# A nanobody against an OmpH family protein, replacement by replacement

Let's begin with the starting design, a 122-residue nanobody that sat with all three binding loops against a helical surface of its target, an OmpH family outer membrane protein from Saprospiraceae.

The target sequence: MKNFNIPFVLVCMLLMTYACKEAGSSAAQPAAEGTGIKIAYVNGDSILTNYKEFKKESEAMEIKQRKAEEQLQSKGAALEKEIMAYQQKAQTGTMTGKEMEAREKYLSTRQEAIMAERDKMAQEIMSETAQINKRLQAVMQEKLNEIKKQEGYDFILSYIEGGQVLVANEKYDITEKVLKALNEGDAPSTTTDTTAKK

The starting nanobody: QVQLVESGGGLVQAGGSLRLSCAASGRTFSNYWMGWFRQAPGKERDIVAAISRSGGLTYYADSVKGRFTISRDNAKNTVYLQMNSLKPEDTAVYYCNAWTLLSGPGSGGGSWGQGTQVTVSS

Predicted structure:
Amino acid sequence: MKNFNIPFVLVCMLLMTYACKEAGSSAAQPAAEGTGIKIAYVNGDSILTNYKEFKKESEAMEIKQRKAEEQLQSKGAALEKEIMAYQQKAQTGTMTGKEMEAREKYLSTRQEAIMAERDKMAQEIMSETAQINKRLQAVMQEKLNEIKKQEGYDFILSYIEGGQVLVANEKYDITEKVLKALNEGDAPSTTTDTTAKK
Amino acid sequence: QVQLVESGGGLVQAGGSLRLSCAASGRTFSNYWMGWFRQAPGKERDIVAAISRSGGLTYYADSVKGRFTISRDNAKNTVYLQMNSLKPEDTAVYYCNAWTLLSGPGSGGGSWGQGTQVTVSS
């Protein structure tokens, strides 16, 4: 269970801890600009959509899941066919009670094996995706820390619909800078917004 | 993002049955793995069962294998948990959760419902 509580959207969980600064001033008139703190935010949904490594890993895992489901469906269909054949033969009255008991045990054992395999494949896929998510979150955290240090941000907030940041001025959006760093492996060197507005 | 509403909880005697439902709103229900989690007082929220997008893969925690069955109806945007042979140890708030393959089950930014209380008396 704990492995499944490490969401890829951990950026969204890096919630603001600067609330005391927001509450302590007479609230800067229009925006918090010029209050002595430097704030940015990243759009969590845009990261999930445009982060190439996340997309690549997601596609690979979808293929793996589809193959597992196809394999299990095939085994299930084969077992259903054997069960139907047994039921038809049993109705002919040509099987002894011992023969029927042995066949039913065999079919039951086959069904239990398929159910166990389904559980194991689901667990493996969930475990592998949790490991991939943890790794990608660590990479994102590393890049965010680098950008924070390079640009002098005090906070980099996660913006996702339904999250803690309800509205935000687009001038603080560094999503494209973060994406460039994630997708090319380099952080921008200096000024904010050098990657241009889009 | 999908909104989730759990229902079907209640008070039941040990050995009894309940069927939980989780209704999803949103047009992407079929893109999500779905799962049931439970949280007893003072404990962490633990996975109980999970089901893949198509329903072709299912997972159960050891404590519920053979007693609980997860299923889904993508046409109705609903996931179910049939709980049989209930024990006092099953007493908890039950939550459903939806996740995409790499967002992972139980994600903090994922979709959680408000939960439904299940109480099993001895």

Every structure and every effect on binding here was computationally predicted, not measured. Residues are numbered sequentially along each chain, not by an antibody convention.

In CDR1, Trp33 lay against the target's Gln65, Ala122, Ile125 and Met126. In CDR2, Ser52, Ser54 and Leu57 gathered around target Glu69, Arg53 formed a salt bridge with target Glu62, and Ala50 and Tyr59 touched target Met126. In CDR3, Leu101 and Leu102 covered a patch that included the target's Phe54, Met61, Thr129 and Ile132.

Each trial altered the best design so far, which we'll call the incumbent. Replacements always refer to the binder.

## 1. Trp33Tyr/Pro105Gly

For this binder, Trp33Tyr/Pro105Gly was predicted to hinder binding severely. Trp33 had combined hydrophobic packing with a hydrogen bond to target Gln65, while Pro105 only grazed target Phe4. The variant could not be placed reliably. A smaller ring or a looser loop might have been responsible, but the two came together. The starting design remained the incumbent.

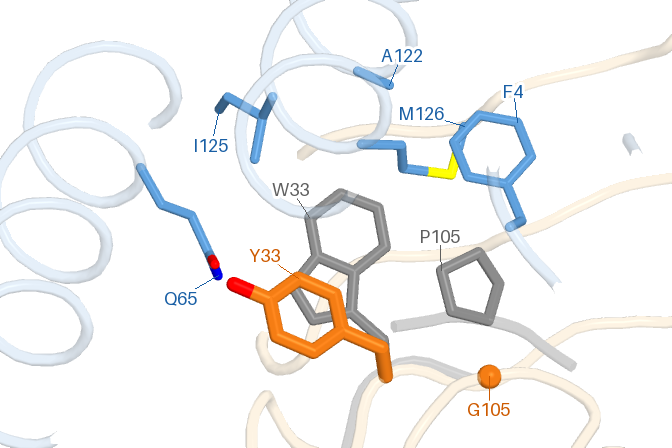
Trp33Tyr/Pro105Gly on the earlier pose, with old side chains gray, new ones orange, and target Phe4, Gln65, Ala122, Ile125 and Met126 blue. Throughout, dashed lines are the polar contacts of just the one model drawn; the text follows the consensus of the predictions, so the two can differ.

## 2. Trp33Asn

With Trp33Asn, the prediction was greatly weakened binding relative to the incumbent. This time position 33 changed alone, and no dependable pose emerged. Asparagine can form hydrogen bonds, but presumably could not cover the target's Ala122, Ile125 and Met126 as the broad indole ring had.

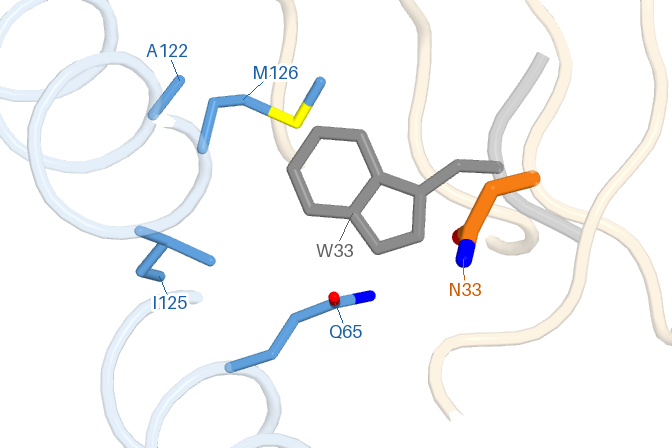
Trp33Asn beside target Gln65, Ala122, Ile125 and Met126.

## 3. Pro105Asn/Gly108Leu

Versus the incumbent, Pro105Asn/Gly108Leu was predicted to be the weaker binder. Asn105 found no lasting partner, and Leu108 only brushed the target's Gln137, Met140, Ser158 and Ile160.

The binder also shifted. Its Leu101 gained contacts with target Glu57, Ser58 and Asn133, but its Trp33 lost target Ala122 and its Leu102 lost target Ser58. Apparently that was a poor exchange, though neither replacement could be singled out.

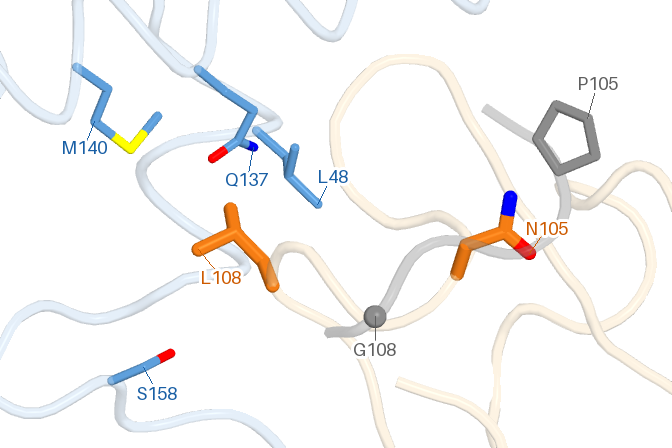
Pro105Asn/Gly108Leu, with the old binder laid onto the new pose, near target Leu48, Gln137, Met140 and Ser158.

## 4. Leu57Lys

The Leu57Lys variant showed much poorer computed binding. Leu57 had rested against target Glu69, so you might have expected a positive charge to be welcome. Yet the variant had no convincing placement, which suggested that the site needed leucine's nonpolar shape more than an opposite charge.

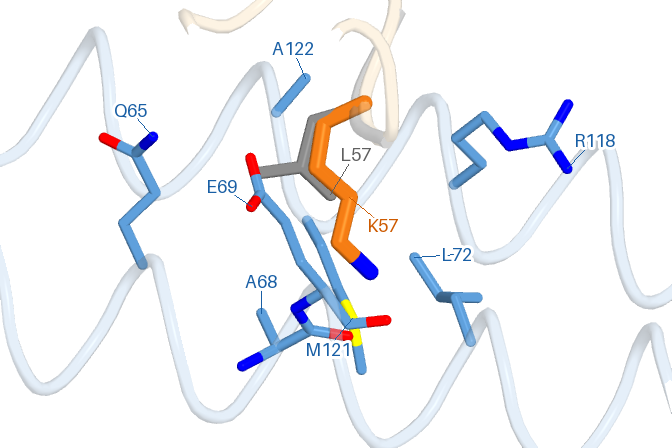
Leu57Lys on the earlier pose, among target residues including Glu69, Leu72, Arg118 and Met121.

## 5. Ser54Asp

The modelling suggested that Ser54Asp loosened binding to the target. Serine's hydroxyl had hydrogen-bonded to target Glu69. The new pose was uncertain, but aspartate would remove that donor and set one negative charge beside another, a plausible reason for the loss.

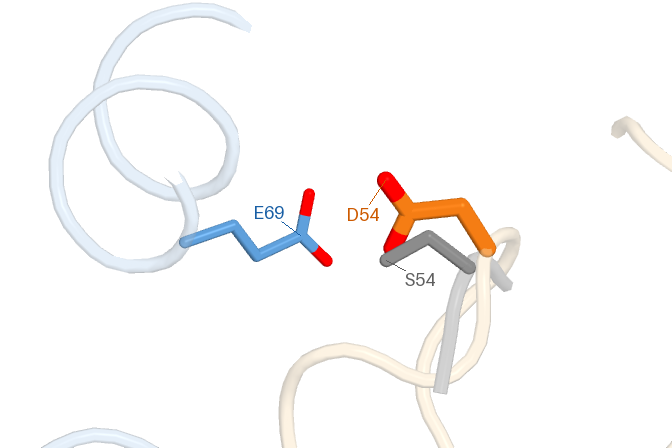
Ser54Asp beside target Glu69.

## 6. Trp33Glu

Trp33Glu was predicted to hinder binding greatly. The indole's contacts gave way to no well-defined arrangement. As with asparagine, lost packing was the likely problem, perhaps compounded by a charge facing the target's nonpolar Ile125 and Met126.

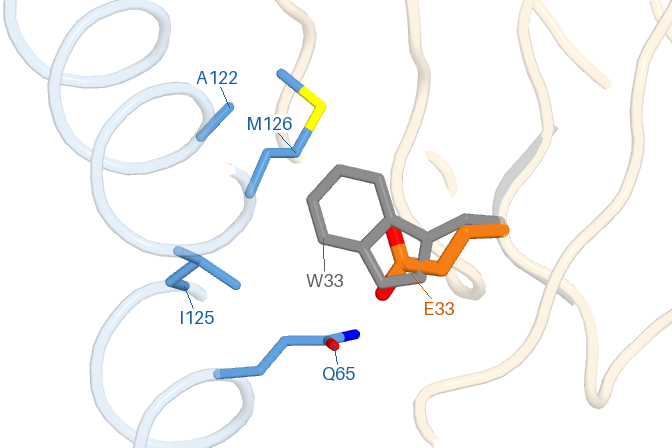
Trp33Glu on the earlier pose, with target Gln65, Ala122, Ile125 and Met126.

## 7. Ala50Leu/Gly106Leu

For Ala50Leu/Gly106Leu, the computed verdict was sharply weakened binding. Ala50 had nestled against target Met126, whereas Gly106 had no regular partner, and the variant's position was unresolved. Leucine may have crowded the first site or restricted the loop at the second. We still had the starting design as incumbent.

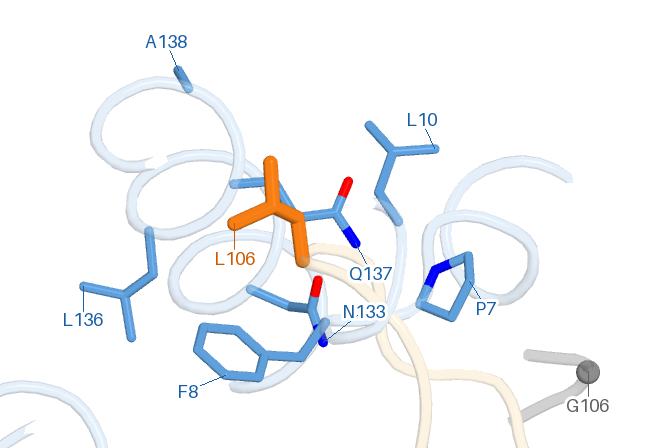
Gly106Leu on the earlier pose, near target residues including Phe8, Asn133, Leu136 and Gln137.

## 8. Tyr59Asn

Versus the incumbent, Tyr59Asn was predicted to be the stronger binder. Tyrosine had leaned on the target's Gln123 and Met126. Asparagine instead hydrogen-bonded to both the side chain and the backbone of target Asp119. A polar group without the bulky ring seemed to suit this spot, and the variant became the incumbent.

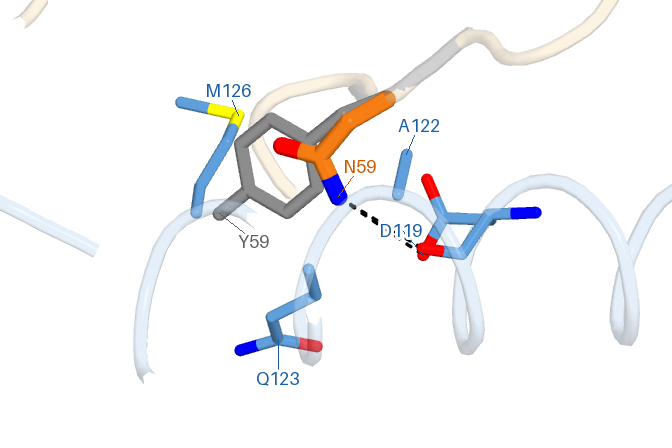
Tyr59Asn with target Asp119, Ala122, Gln123 and Met126.

## 9. Leu57Trp

The Leu57Trp variant showed far poorer predicted binding. In the incumbent, Leu57 touched both Glu69 and Ala122 of the target; with tryptophan, there was no trustworthy pose. Being hydrophobic was apparently not enough, and the ring may have been too large for the space.

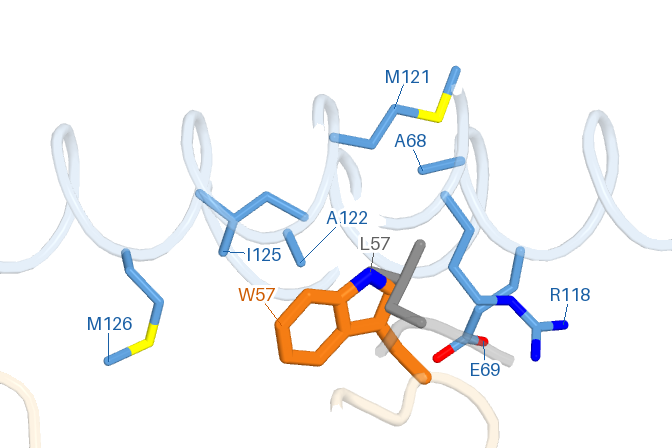
Leu57Trp among target residues including Glu69, Arg118, Met121 and Ala122.

## 10. Leu57Ala

The modelling suggested that Leu57Ala loosened binding drastically. Again the binder could not be positioned with any certainty. A methyl group probably could not span the gap between target Glu69 and Ala122. With charged, larger and smaller residues all losing, a close fit to leucine looked the simplest explanation.

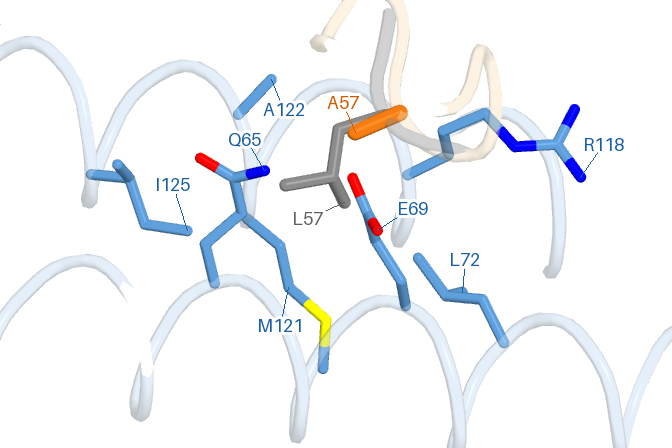
Leu57Ala on the earlier pose, near target residues including Glu69, Leu72, Met121 and Ala122.

## 11. Gly56Lys/Pro105Met

For this binder, Gly56Lys/Pro105Met was computed to hinder binding badly. The backbone of Gly56 had hydrogen-bonded to target Arg118. In a shifted pose, Lys56 instead lay against target Glu69 and hydrogen-bonded to target Gln73, while binder Leu57 lost target Ala122. Met105, like the proline, merely skimmed target Met126. The visible disruption was in CDR2, but the pair was not separated, and neither replacement was kept.

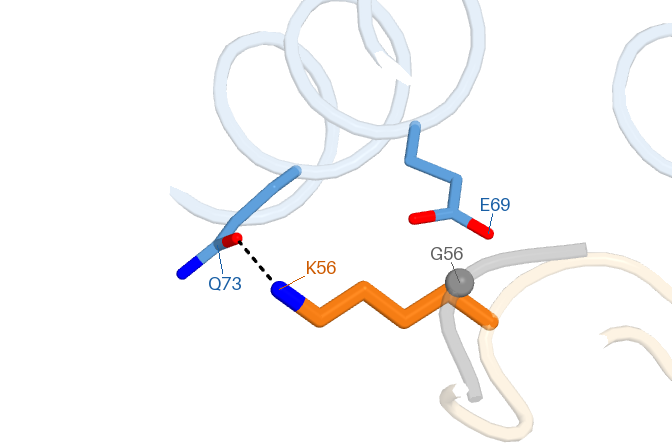
Gly56Lys with target Glu69 and Gln73.

## 12. Arg53Gln

With Arg53Gln, the prediction was improved binding relative to the incumbent. Notice the trade: a salt bridge to target Glu62 gave way to a hydrogen bond with target Gln65. The binder moved, and its Asn59 gained packing against target Gln123.

Exposed salt bridges often contribute little, because water competes for both charges, and the shorter glutamine may have let the loop seat better. The incumbent now carried Arg53Gln/Tyr59Asn.

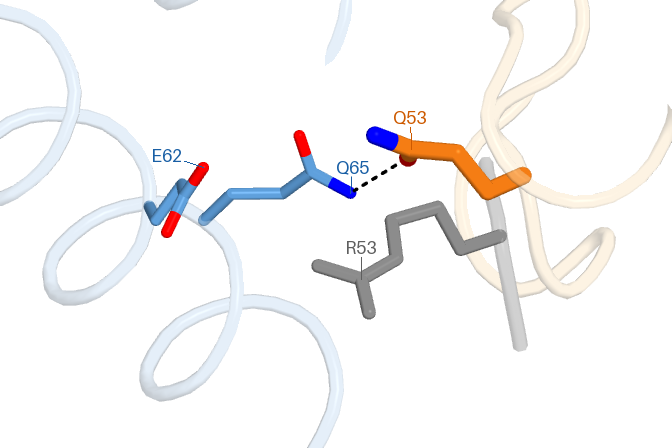
Arg53Gln with target Glu62 and Gln65.

## 13. Leu102Thr

Against the incumbent, Leu102Thr was predicted to be much the weaker binder. Leucine had been tucked among the target's Phe54, Glu57, Ser58, Thr129 and Ile132, with its backbone bonded to target Asn133. Threonine ended up elsewhere, against target Leu79 and Glu80, and binder Leu101 lost target Thr129. The shorter, more polar side chain presumably could not anchor CDR3 in its original patch.

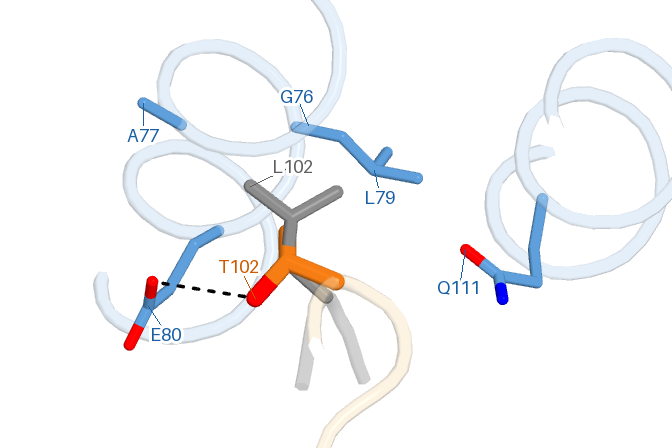
Leu102Thr, with the old binder laid onto the new pose, near target residues including Leu79, Glu80 and Gln111.

## 14. Thr58Ala/Ser103Gln

The Thr58Ala/Ser103Gln variant showed better computed binding. Position 58 made only glancing contact with the target's Arg118, Asp119 and Ala122, before and after. Ser103 had by now only a faint contact with target Asn133, whereas Gln103 packed against target Leu48 and Phe54.

That longer reach offered a possible explanation, although neither replacement was tested alone. Both joined Arg53Gln/Tyr59Asn in the incumbent.

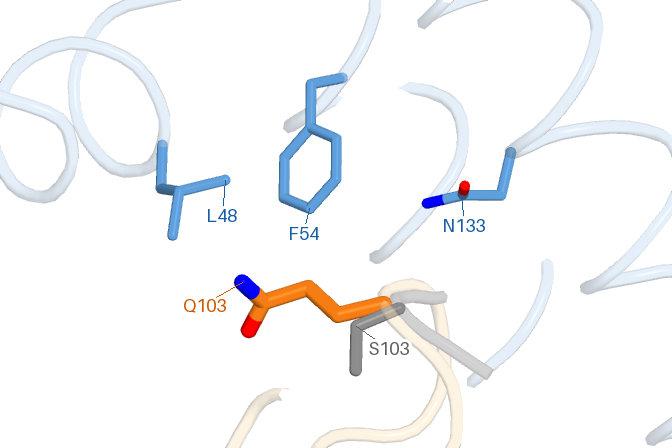
Ser103Gln with target Leu48, Phe54 and Asn133.

## 15. Ser52Tyr/Ala58Thr

The modelling suggested that Ser52Tyr/Ala58Thr greatly loosened binding. Ser52 had hydrogen-bonded to target Glu69, Ala58 had made only light contacts, and the variant had no clear pose. Since earlier incumbents had accommodated Thr58, crowding by tyrosine was a reasonable suspicion, but this trial could not establish it.

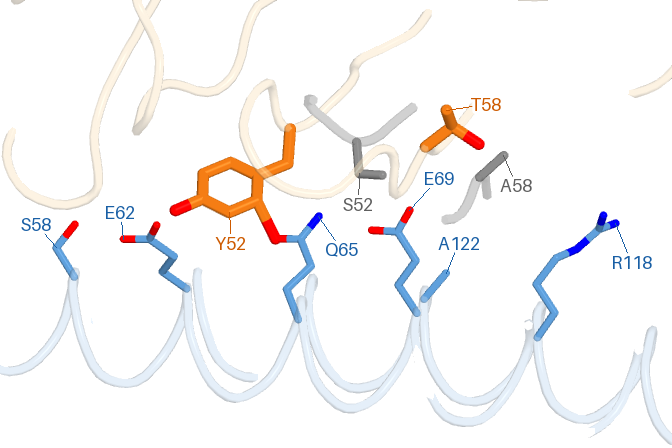
Ser52Tyr/Ala58Thr near target residues including Gln65, Glu69, Arg118 and Ala122.

## 16. Gln53Leu

Gln53Leu was predicted to hinder binding severely. Leucine could not reproduce the hydrogen bond to target Gln65, and no reliable complex appeared. Arginine and glutamine had each found a polar partner here, so this position seemed to need a side chain capable of hydrogen bonding.

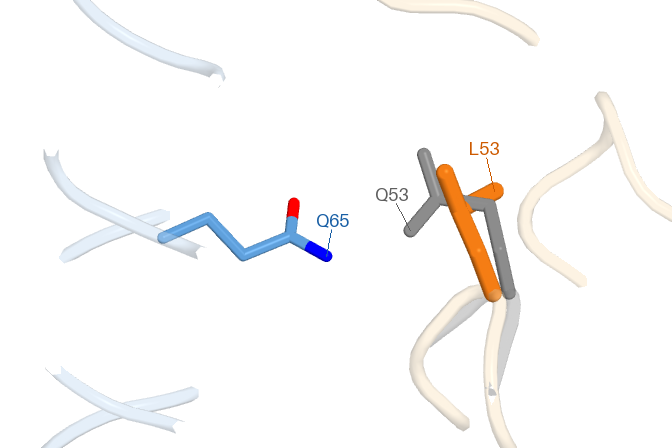
Gln53Leu on the earlier pose, beside target Gln65.

## 17. Asn59Arg

For Asn59Arg, the computed verdict was essentially unchanged binding. Arginine gave up the hydrogen bonds to target Asp119, kept the packing against target Ala122 and Gln123, and added target Met126. Those bonds were therefore apparently replaceable, perhaps offset by contact along arginine's long, flexible chain. The incumbent kept Asn59.

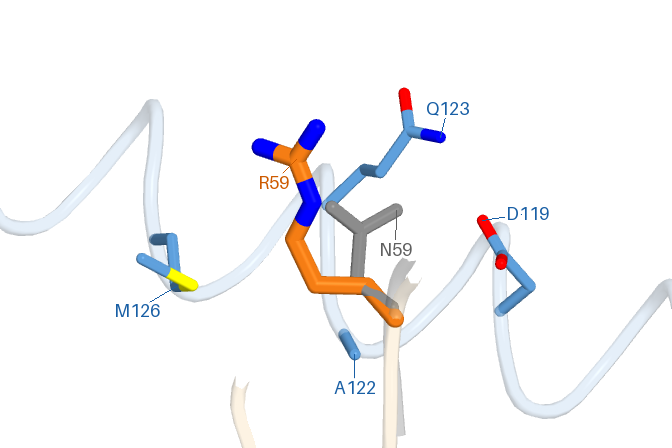
Asn59Arg with target Asp119, Ala122, Gln123 and Met126.

## 18. Trp33Ser

The Trp33Ser variant showed far poorer predicted binding, and its placement was unclear. Little serine presumably left bare the surface that tryptophan had covered, from target Gln65 across to Met126. The gains elsewhere had not made the ring dispensable.

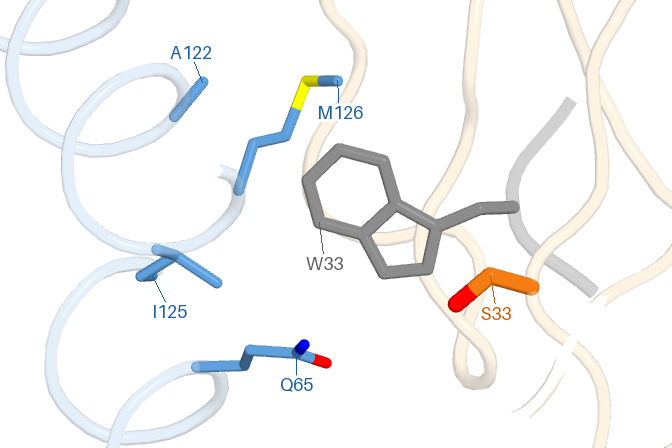
Trp33Ser with target Gln65, Ala122, Ile125 and Met126.

## The resulting design and what this target wants

The best design overall carried Arg53Gln/Thr58Ala/Tyr59Asn/Ser103Gln. It was predicted to bind far better than the starting nanobody, and its interface was modelled with confidence.

Its sequence: QVQLVESGGGLVQAGGSLRLSCAASGRTFSNYWMGWFRQAPGKERDIVAAISQSGGLANYADSVKGRFTISRDNAKNTVYLQMNSLKPEDTAVYYCNAWTLLQGPGSGGGSWGQGTQVTVSS

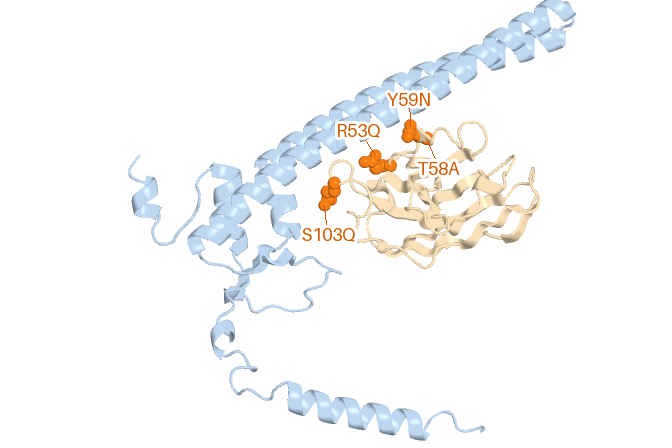
The whole final complex, with the target pale blue, the binder pale orange, and the side chains that differ from the start as orange spheres.

So what should you take away? The predictions favored three hydrophobic anchors on the binder: a broad tryptophan ring at 33 over target Gln65, Ala122, Ile125 and Met126; leucine at 57 between target Glu69 and Ala122; and leucine at 102 against target Phe54, Thr129 and Ile132.

Around those anchors, they favored polar side chains. The binder's serines at 52 and 54 hydrogen-bonded to target Glu69, and its glutamine at 53 to target Gln65. At binder position 59, asparagine did better than tyrosine, and arginine about matched it. Glutamine at 103, reaching target Leu48 and Phe54, was favored in company with alanine at 58.

As for what to avoid in the binder, the predictions argued against shrinking or charging the anchors, enlarging Leu57, putting an acid at 54, or making 53 nonpolar. Extra bulk at Ala50, Ser52 or the loop glycines 56, 106 and 108 also lost, though only in paired replacements. Above all, they favored closely fitting hydrophobic side chains against these helices, bordered by well-placed hydrogen bonds.